Scientist: The target is a bacterial UBP-type domain-containing protein: MSQSLCEHLLDVDNVVTSKTHVCEECVKTNGEWVHLRVCQTCGATLCCDDSPSQHMTKHFHATGHPVIASAEPGERWLWCNKDEIMAQY

The starting nanobody, numbered sequentially along its chain, is: EVQLVESGGGLVQPGGSLRLSCAASGFPSFKKLNIGWVRRAPGKGEELVARLNIFIDKTSYADSVKGRFTISADISKNTAYLQMNSLRVEDTAVYYCAKGESLSDSGAYLIDYWGQGTLVTVSS

Modelled complex:
């Protein structure tokens, strides 16, 4: 059963956007990324799962922060890592 | 305008081989694409048969085609390929090139763009 209502997604009142426009961990090592995501709990901008370092997934495993948003231009979606549900806004 | 254009479909006998091409245009960076091949046969749903993360050169395959199909890309030509070997009648389908995004390490995959499809018919 697909859950279009996820309590973690419902807790997002105003979507947090990227302040840095880079993967904040990759830049420490001159690493590369494919696409960017923004953690909706703490605001960190980190690289996606198609990226070599997968920093946003590492962030989820380290913090438990459940929801990310795409930080790519024109993309308006959220993803909950705990419930594995997407929402568009 | 972004486009994915498939070619190389046709009629082939069981046991034969065919190579499908997917020419990509209009994307900011082809090397950052995750390309998938999805097939649709009458009376069956859609099946994601192969994925390629071009940036890290990582592939995955459905169990139904593993060992027989190979996905690849040529960055200089902005083109992805699906090499289909040891074809069977059940491989008959319309094959679509797709552009997607990985959402989790559990394998969730969002498809953003679809090509028009190319028909592959495997028949004796």
């Amino acid at each position: 059963m697909s859950q279009s209502l996820c309590e973690h997604l419902l807790d997002v009142d105003n979507v947090v956007t990227s302040k840095t426009h880079v993967c904040e961990e990759c830049v420490k090592t001159n690493g590369e990324w494919v696409h960017l995501r923004v953690c909706q709990t703490c605001g960190a901008t980190l690289c996606c799962d198609d990226s070599p370092s997968q920093h946003m997934t590492k962030h989820f495993h380290a913090t438990g922060h459940p929801v990310i948003a795409s930080a790519e231009p024109g993309e308006r979606w959220l993803w909950c890592n705990k419930d594995e549900i997407m929402a568009q806004y | 305008e972004v486009q994915l254009v498939e070619s190389g479909g046709g009629l082939v006998q069981p046991g034969g081989s065919l190579r499908l091409s997917c020419a990509a245009s209009g994307f900011p960076s082809f090397k950052k694409l995750n390309i998938g091949w999805v097939r649709r046969a009458p009376g069956k749903g859609e099946e994601l048969v192969a994925r390629l993360n071009i940036f890290i050169d990582k592939t995955s395959y459905a169990d139904s085609v593993k060992g027989r199909f190979t996905i690849s890309a040529d960055i200089s030509k902005n083109t992805a390929y699906l090499q289909m070997n040891s074809l069977r009648v059940e491989d008959t389908a319309v094959y679509y090139c797709a552009k997607g995004e990985s959402l989790s390490d559990s394998g969730a995959y969002l498809i953003d763009y679809w090509g028009q499809g190319t028909l592959v018919t495997v028949s004796s």

Colleague: All structures and effects here come from computation, not from experimental measurement.

Scientist: What does p.Ser102Thr + p.Leu110Trp do in the binder's CDR3? Ser102 rests on target Asp49 and hydrogen-bonds to Asp50, while Leu110 only grazes target Trp77 and Met86.

Colleague: The pair is predicted to improve binding, and this mutant becomes the parent sequence. Thr102 keeps the serine's contacts, Trp110 lies against target Trp77, Met86 and Gln88, and binder Leu103 now reaches Met86 too. Fuller hydrophobic packing may explain the gain, though neither substitution is tested alone.

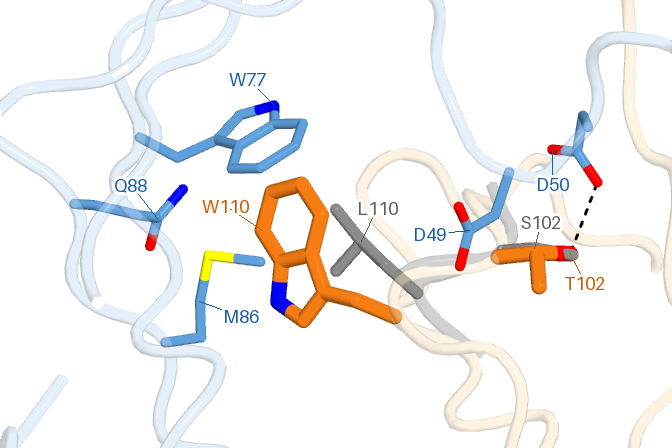
The p.Ser102Thr + p.Leu110Trp sites, with old side chains gray, new ones orange, and target Asp49, Asp50, Trp77, Met86 and Gln88 blue. Only one of the repeated predictions is pictured each time, with dashes for its possible hydrogen bonds; the text follows the consensus of the predictions, so the two can differ.

Scientist: In CDR2, Asn53 hydrogen-bonds to the backbone of target Asp50. How does p.Asn53Tyr fare?

Colleague: It is computed to be strongly unfavorable. The mutant cannot be placed reliably on the target, so I can only infer that a bulky ring fits poorly where the small amide meets the loop.

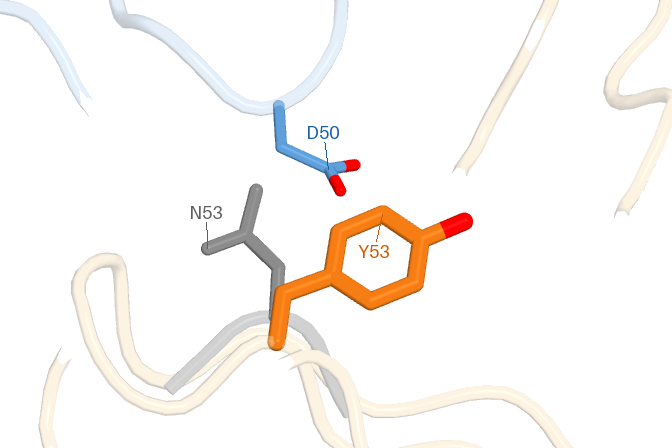
Binder p.Asn53Tyr beside target Asp50.

Scientist: And p.Lys32Ile in CDR1? The lysine hydrogen-bonds to the backbone of target Trp33 and leans on Val34.

Colleague: This mutant is expected to be a much weaker binder, and its bound position is uncertain. Isoleucine's side chain cannot donate that hydrogen bond, and its branched shape may sit awkwardly against the loop.

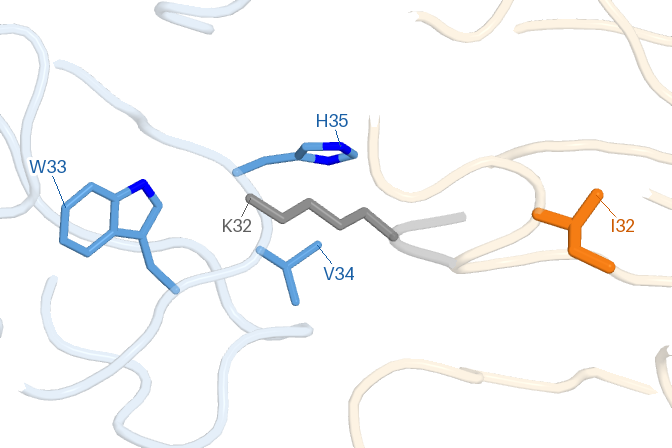
Binder p.Lys32Ile, overlaid on the parent's pose, with target Trp33, Val34 and His35.

Scientist: Binder Trp110 covers target Trp77, Met86 and Gln88. What happens with p.Trp110Val?

Colleague: It is predicted to impair binding severely. Valine touches target Trp79 and Met86 but leaves Trp77 and Gln88. Binder Leu103 loses target Met86, and binder Ser104 and Asp105 lose backbone hydrogen bonds to target Asp49, although Lys32 gains one to the backbone of target Val34. Valine is probably too short to keep CDR3 well seated.

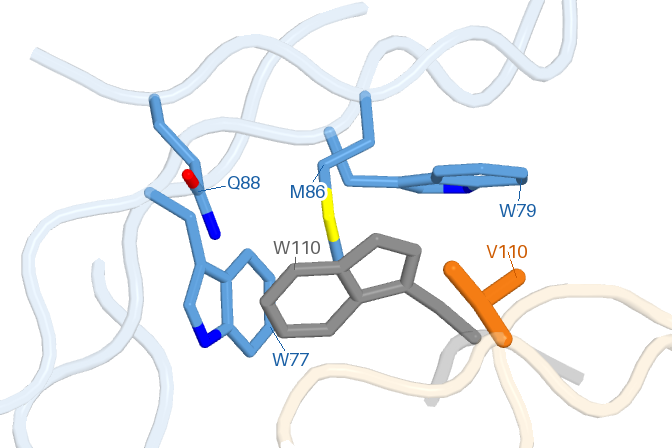
Binder p.Trp110Val among target Trp77, Trp79, Met86 and Gln88.

Scientist: What about p.Asn53Thr, at the asparagine that bonds to the backbone of target Asp50?

Colleague: That is computed to be highly unfavorable. Threonine touches Asp50 and hydrogen-bonds to it, but no longer to its backbone, and binder Leu103 loses contact with target Met86. This suggests that the exact hydrogen-bond partner matters.

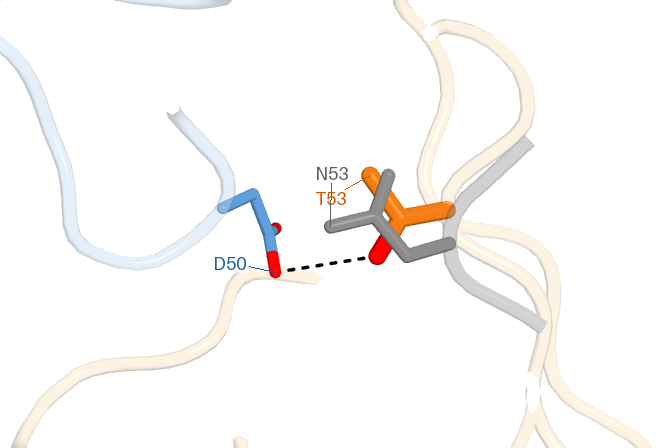
Binder p.Asn53Thr next to target Asp50.

Scientist: Binder Asn34 in CDR1 and Thr102 both hydrogen-bond to target Asp50, and Thr102 also touches target Asp49. What does p.Asn34Lys + p.Thr102Gln give?

Colleague: It is expected to be a far weaker binder, with no dependable model of the complex. Lysine might seem suited to an acidic loop, but two longer side chains could crowd the close polar contacts there. Their separate effects are unknown.

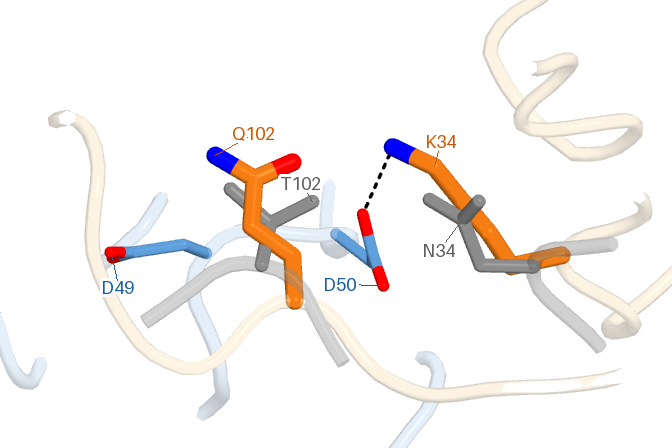
Binder p.Asn34Lys + p.Thr102Gln with target Asp49 and Asp50.

Scientist: Binder Leu103 nestles against target Trp77, Trp79 and Met86, and its backbone hydrogen-bonds to Trp79. How about p.Leu103Gly?

Colleague: Glycine is predicted to impair binding greatly, and no trustworthy bound arrangement emerges. Removing the side chain presumably leaves the hydrophobic patch uncovered and makes CDR3 floppier.

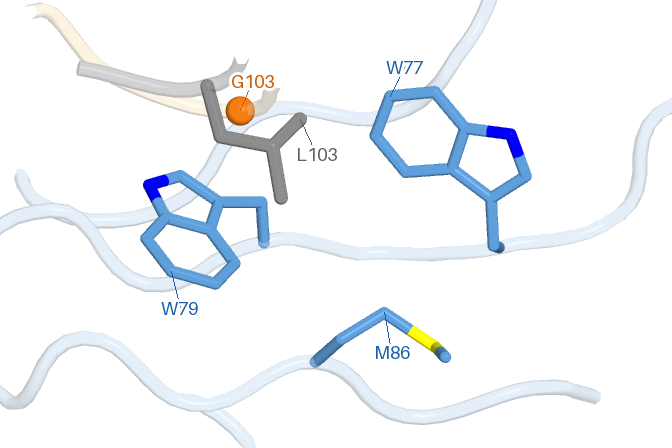
Binder p.Leu103Gly facing target Trp77, Trp79 and Met86.

Scientist: What does p.Lys32Met do, given the lysine's contacts with target Val34 and the Trp33 backbone?

Colleague: It is computed to be unfavorable. Methionine stays against Val34 but loses the hydrogen bond, while binder Ser104 gains one to target Glu84. The setback is smaller than with isoleucine, so a flexible, unbranched chain seems to do part of lysine's job, with the amino group supplying the rest.

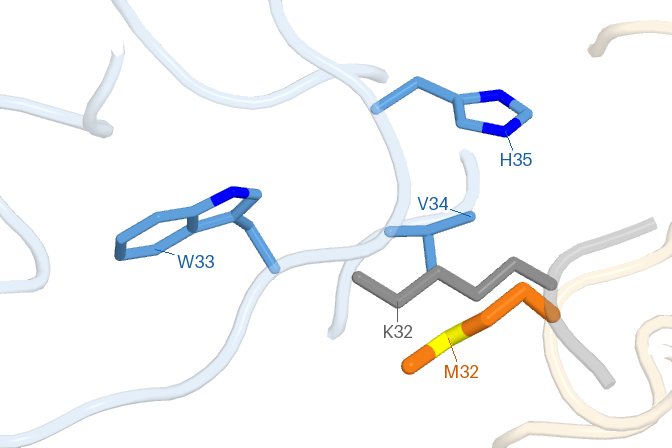
Binder p.Lys32Met alongside target Trp33, Val34 and His35.

Scientist: Binder Asn34 both touches and hydrogen-bonds to target Asp50. What follows from p.Asn34Ser?

Colleague: Predicted binding is essentially unchanged, and the parent sequence keeps asparagine. Serine hardly reaches Asp50, so this hydrogen bond appears dispensable, perhaps because binder Asn53 and Thr102 also hold that residue.

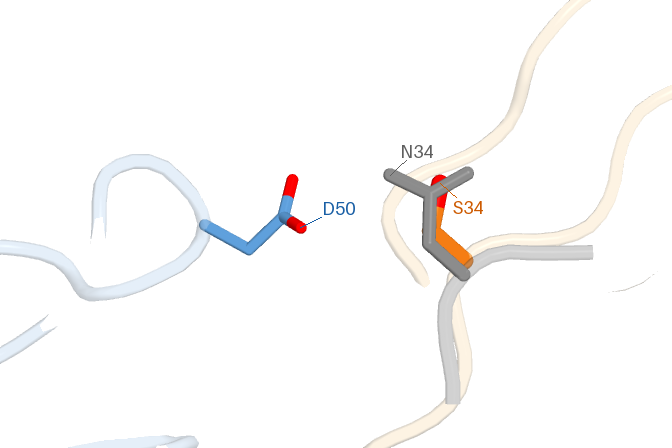
Binder p.Asn34Ser near target Asp50.

Scientist: Consider p.Asn53Glu + p.Phe55Ala in CDR2. Asn53 bonds to the backbone of target Asp50, and Phe55 lies across target Glu32, Val34 and Pro52.

Colleague: Together they are predicted to impair binding sharply, leaving the docking uncertain. Glutamate would bring negative charge toward an acidic loop, and alanine would give up the ring's packing. Either or both could be responsible.

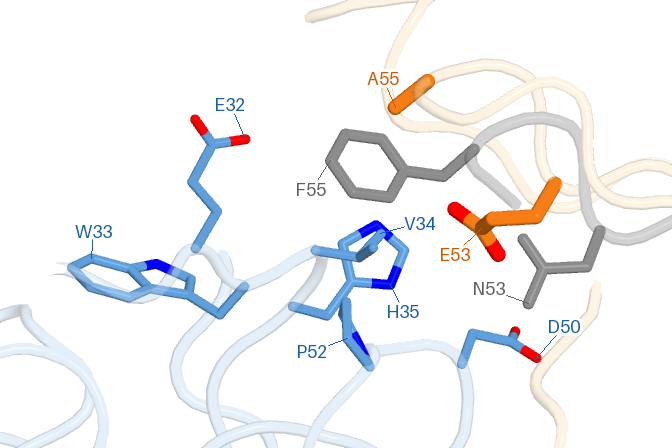
Binder p.Asn53Glu + p.Phe55Ala with target Glu32, Trp33, Val34, His35, Asp50 and Pro52.

Scientist: And p.Leu103Met + p.Asp105Leu? Leu103 sits on target Trp77, Trp79 and Met86. Asp105 touches target Thr57 and hydrogen-bonds to His61 and, through its own backbone, to Asp49.

Colleague: The mutant is expected to be a weaker binder. Met103 preserves leucine's contacts, but Leu105 keeps only Thr57, and binder Ser104 also loses its backbone bond to target Asp49. The missing polar contacts are a plausible cause, though a cost from methionine cannot be excluded.

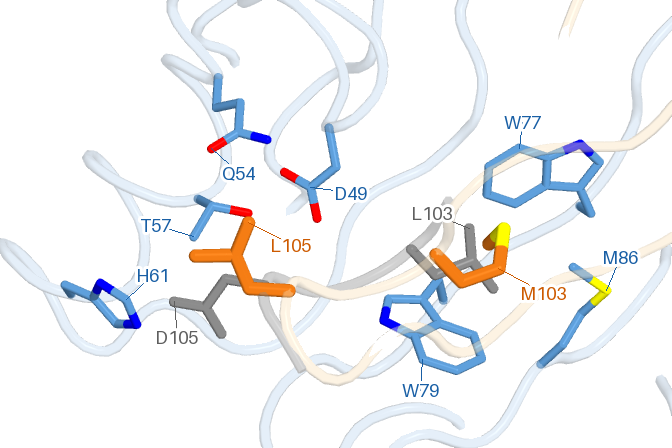
Binder p.Leu103Met + p.Asp105Leu amid target Asp49, Gln54, Thr57, His61, Trp77, Trp79 and Met86.

Scientist: In CDR3, Glu101 hydrogen-bonds to target His35 and forms a salt bridge with Arg37, close to Asp50 and Glu75. What is the effect of p.Glu101Gln?

Colleague: It is computed to be favorable and joins the parent sequence. Glutamine rests against His35 and hydrogen-bonds to both Arg37 and Glu75. With two target carboxylates nearby, relief from charge repulsion probably outweighs the lost salt bridge, and an amide can donate hydrogen bonds as well as accept them.

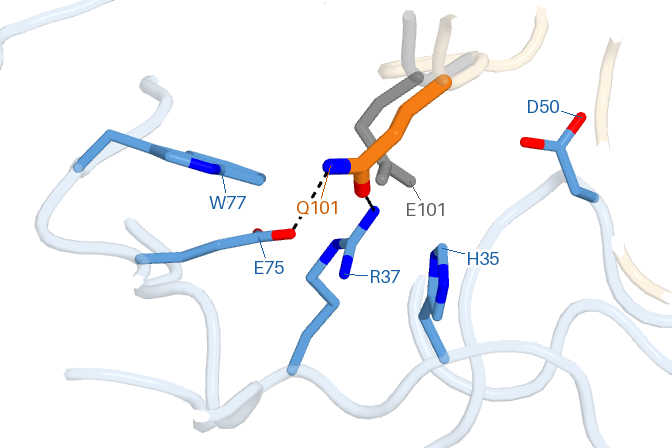
Binder p.Glu101Gln among target His35, Arg37, Asp50, Glu75 and Trp77.

Scientist: In this parent sequence, Trp110 contacts target Met86 and Gln88. How does p.Trp110Met compare?

Colleague: Methionine is predicted to improve binding, so it is carried forward too. It contacts target Trp77 and Met86, giving up Gln88. Its long, flexible chain may adapt to this patch better than a rigid indole while reaching farther than valine or leucine.

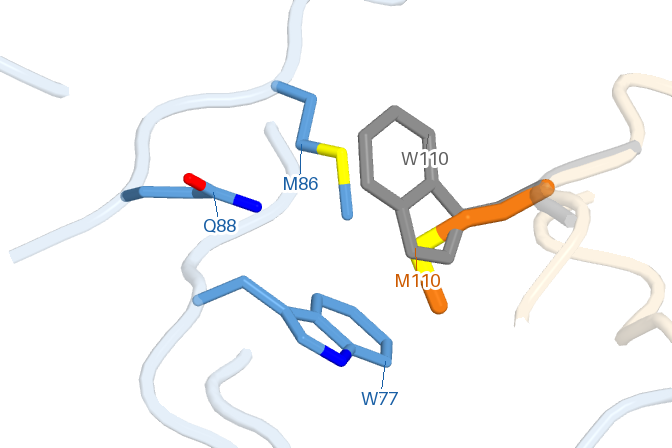
Binder p.Trp110Met beside target Trp77, Met86 and Gln88.

Scientist: Binder Gln101 now hydrogen-bonds to target His35, Arg37 and Glu75. What does p.Gln101Glu do in this background?

Colleague: The reversal is computed to be unfavorable. The Arg37 salt bridge returns, and binder Leu103 and Ser104 gain hydrogen bonds to target Trp79 and Glu84, respectively. Yet the charge again sits near target Asp50 and Glu75, which supports the repulsion explanation.

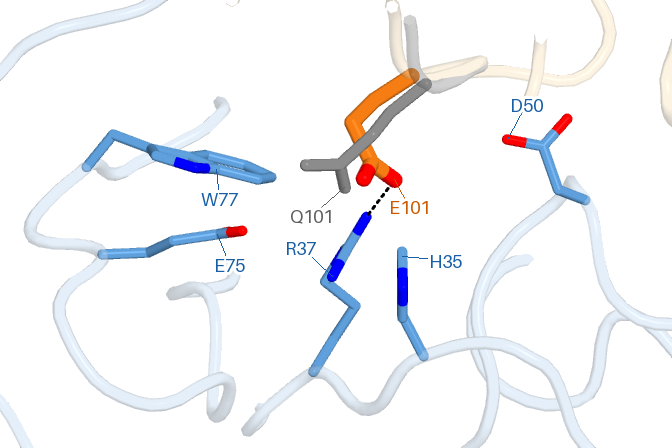
Binder p.Gln101Glu with target His35, Arg37, Asp50, Glu75 and Trp77.

Scientist: Ser104 in CDR3 lies against target Trp79. What about p.Ser104Met?

Colleague: It is predicted to impair binding. Methionine reaches target Asp49, Met56, Thr57, Phe60, Ile68 and Asn81, and its backbone bonds to Trp79, while binder Ser106 loses its hydrogen bond to target Glu84. The added contacts don't explain the result, though fitting in the larger residue might strain the loop.

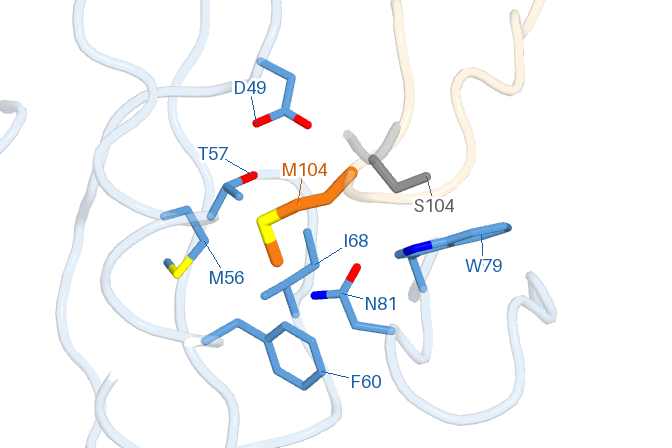
Binder p.Ser104Met amid target Asp49, Met56, Thr57, Phe60, Ile68, Trp79 and Asn81.

Scientist: How does p.Gln101Thr + p.Thr102Tyr fare? Gln101 bonds to target His35, Arg37 and Glu75, while Thr102 touches target Asp49 and holds Asp50 through both backbone and side chain.

Colleague: A much weaker binder is expected. Thr101 bonds to Arg37 and Asp50 but misses His35 and Glu75, and Tyr102 retains only its backbone bond to Asp50. Threonine may be too short and tyrosine too bulky, but their effects cannot be separated.

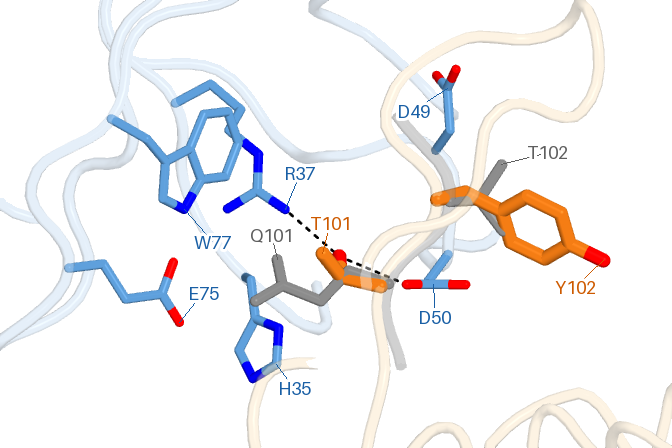
Binder p.Gln101Thr + p.Thr102Tyr with target His35, Arg37, Asp49, Asp50, Glu75 and Trp77.

Scientist: Binder Asn53 still bonds to the backbone of target Asp50. What does p.Asn53Tyr do in the current parent sequence?

Colleague: It is computed to be unfavorable, though less severely than before. Tyrosine only brushes target Asp49 and Asp50, and the backbone bond is gone, which again points to a need for asparagine's particular geometry.

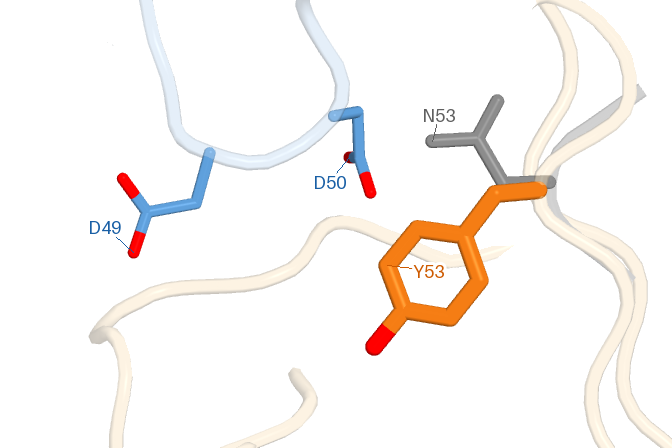
Binder p.Asn53Tyr near target Asp49 and Asp50.

Scientist: And p.Gln101Asp, replacing the amide that bonds to target His35, Arg37 and Glu75?

Colleague: Aspartate is predicted to impair binding heavily. It bonds to His35 and forms a salt bridge with Arg37, and binder Leu103 and Ser104 gain backbone bonds to target Trp79 and Asp49, respectively. Like glutamate, however, it probably suffers repulsion from target Asp50 and Glu75. The contacts don't show why its penalty is larger.

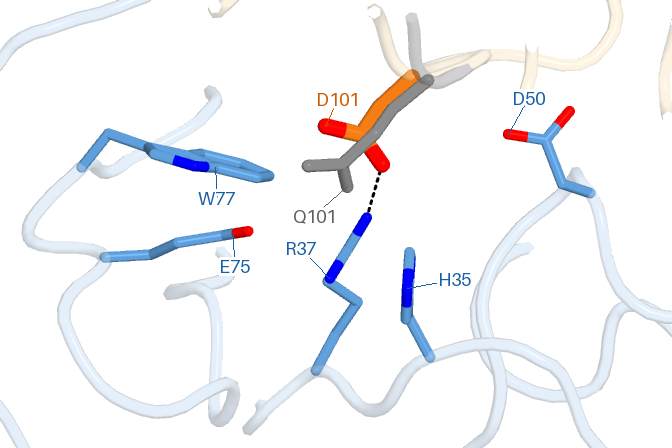
Binder p.Gln101Asp among target His35, Arg37, Asp50, Glu75 and Trp77.

Scientist: Which sequence ranks highest overall?

Colleague: The mutant carrying p.Glu101Gln + p.Ser102Thr + p.Leu110Met, which is expected to be a much stronger binder than the start and has a confidently modelled interface: EVQLVESGGGLVQPGGSLRLSCAASGFPSFKKLNIGWVRRAPGKGEELVARLNIFIDKTSYADSVKGRFTISADISKNTAYLQMNSLRVEDTAVYYCAKGQTLSDSGAYMIDYWGQGTLVTVSS

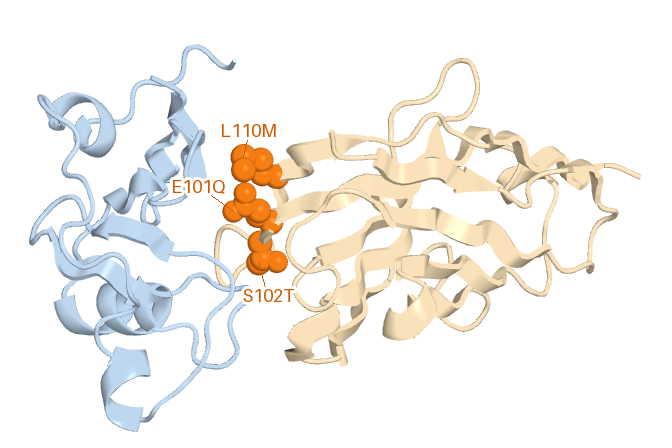
The whole complex, with the target pale blue, the binder pale orange, and side chains that differ from the start as orange spheres.

Scientist: So what does this target want from a binder?

Colleague: The predictions favor neutral hydrogen-bonding side chains around its acidic loops. Binder Gln101 links target His35, Arg37 and Glu75, while Asn53 and a small hydroxyl residue at 102 hold target Asp50. Binder position 34 accepts asparagine or serine.

On the target's Trp77, Trp79 and Met86 patch, they favor hydrophobic side chains with enough reach, namely binder Leu103 and Met110. They also favor keeping binder Lys32 for the target's Trp33 backbone and a small serine at 104. Binder Phe55 and Asp105 look worth keeping, though that evidence comes only from paired substitutions.

The changes to avoid in the binder, by these predictions, are negative charge at 101, replacing Asn53 or Lys32, very short side chains at 103 or 110, and extra bulk at 104 and probably at 102.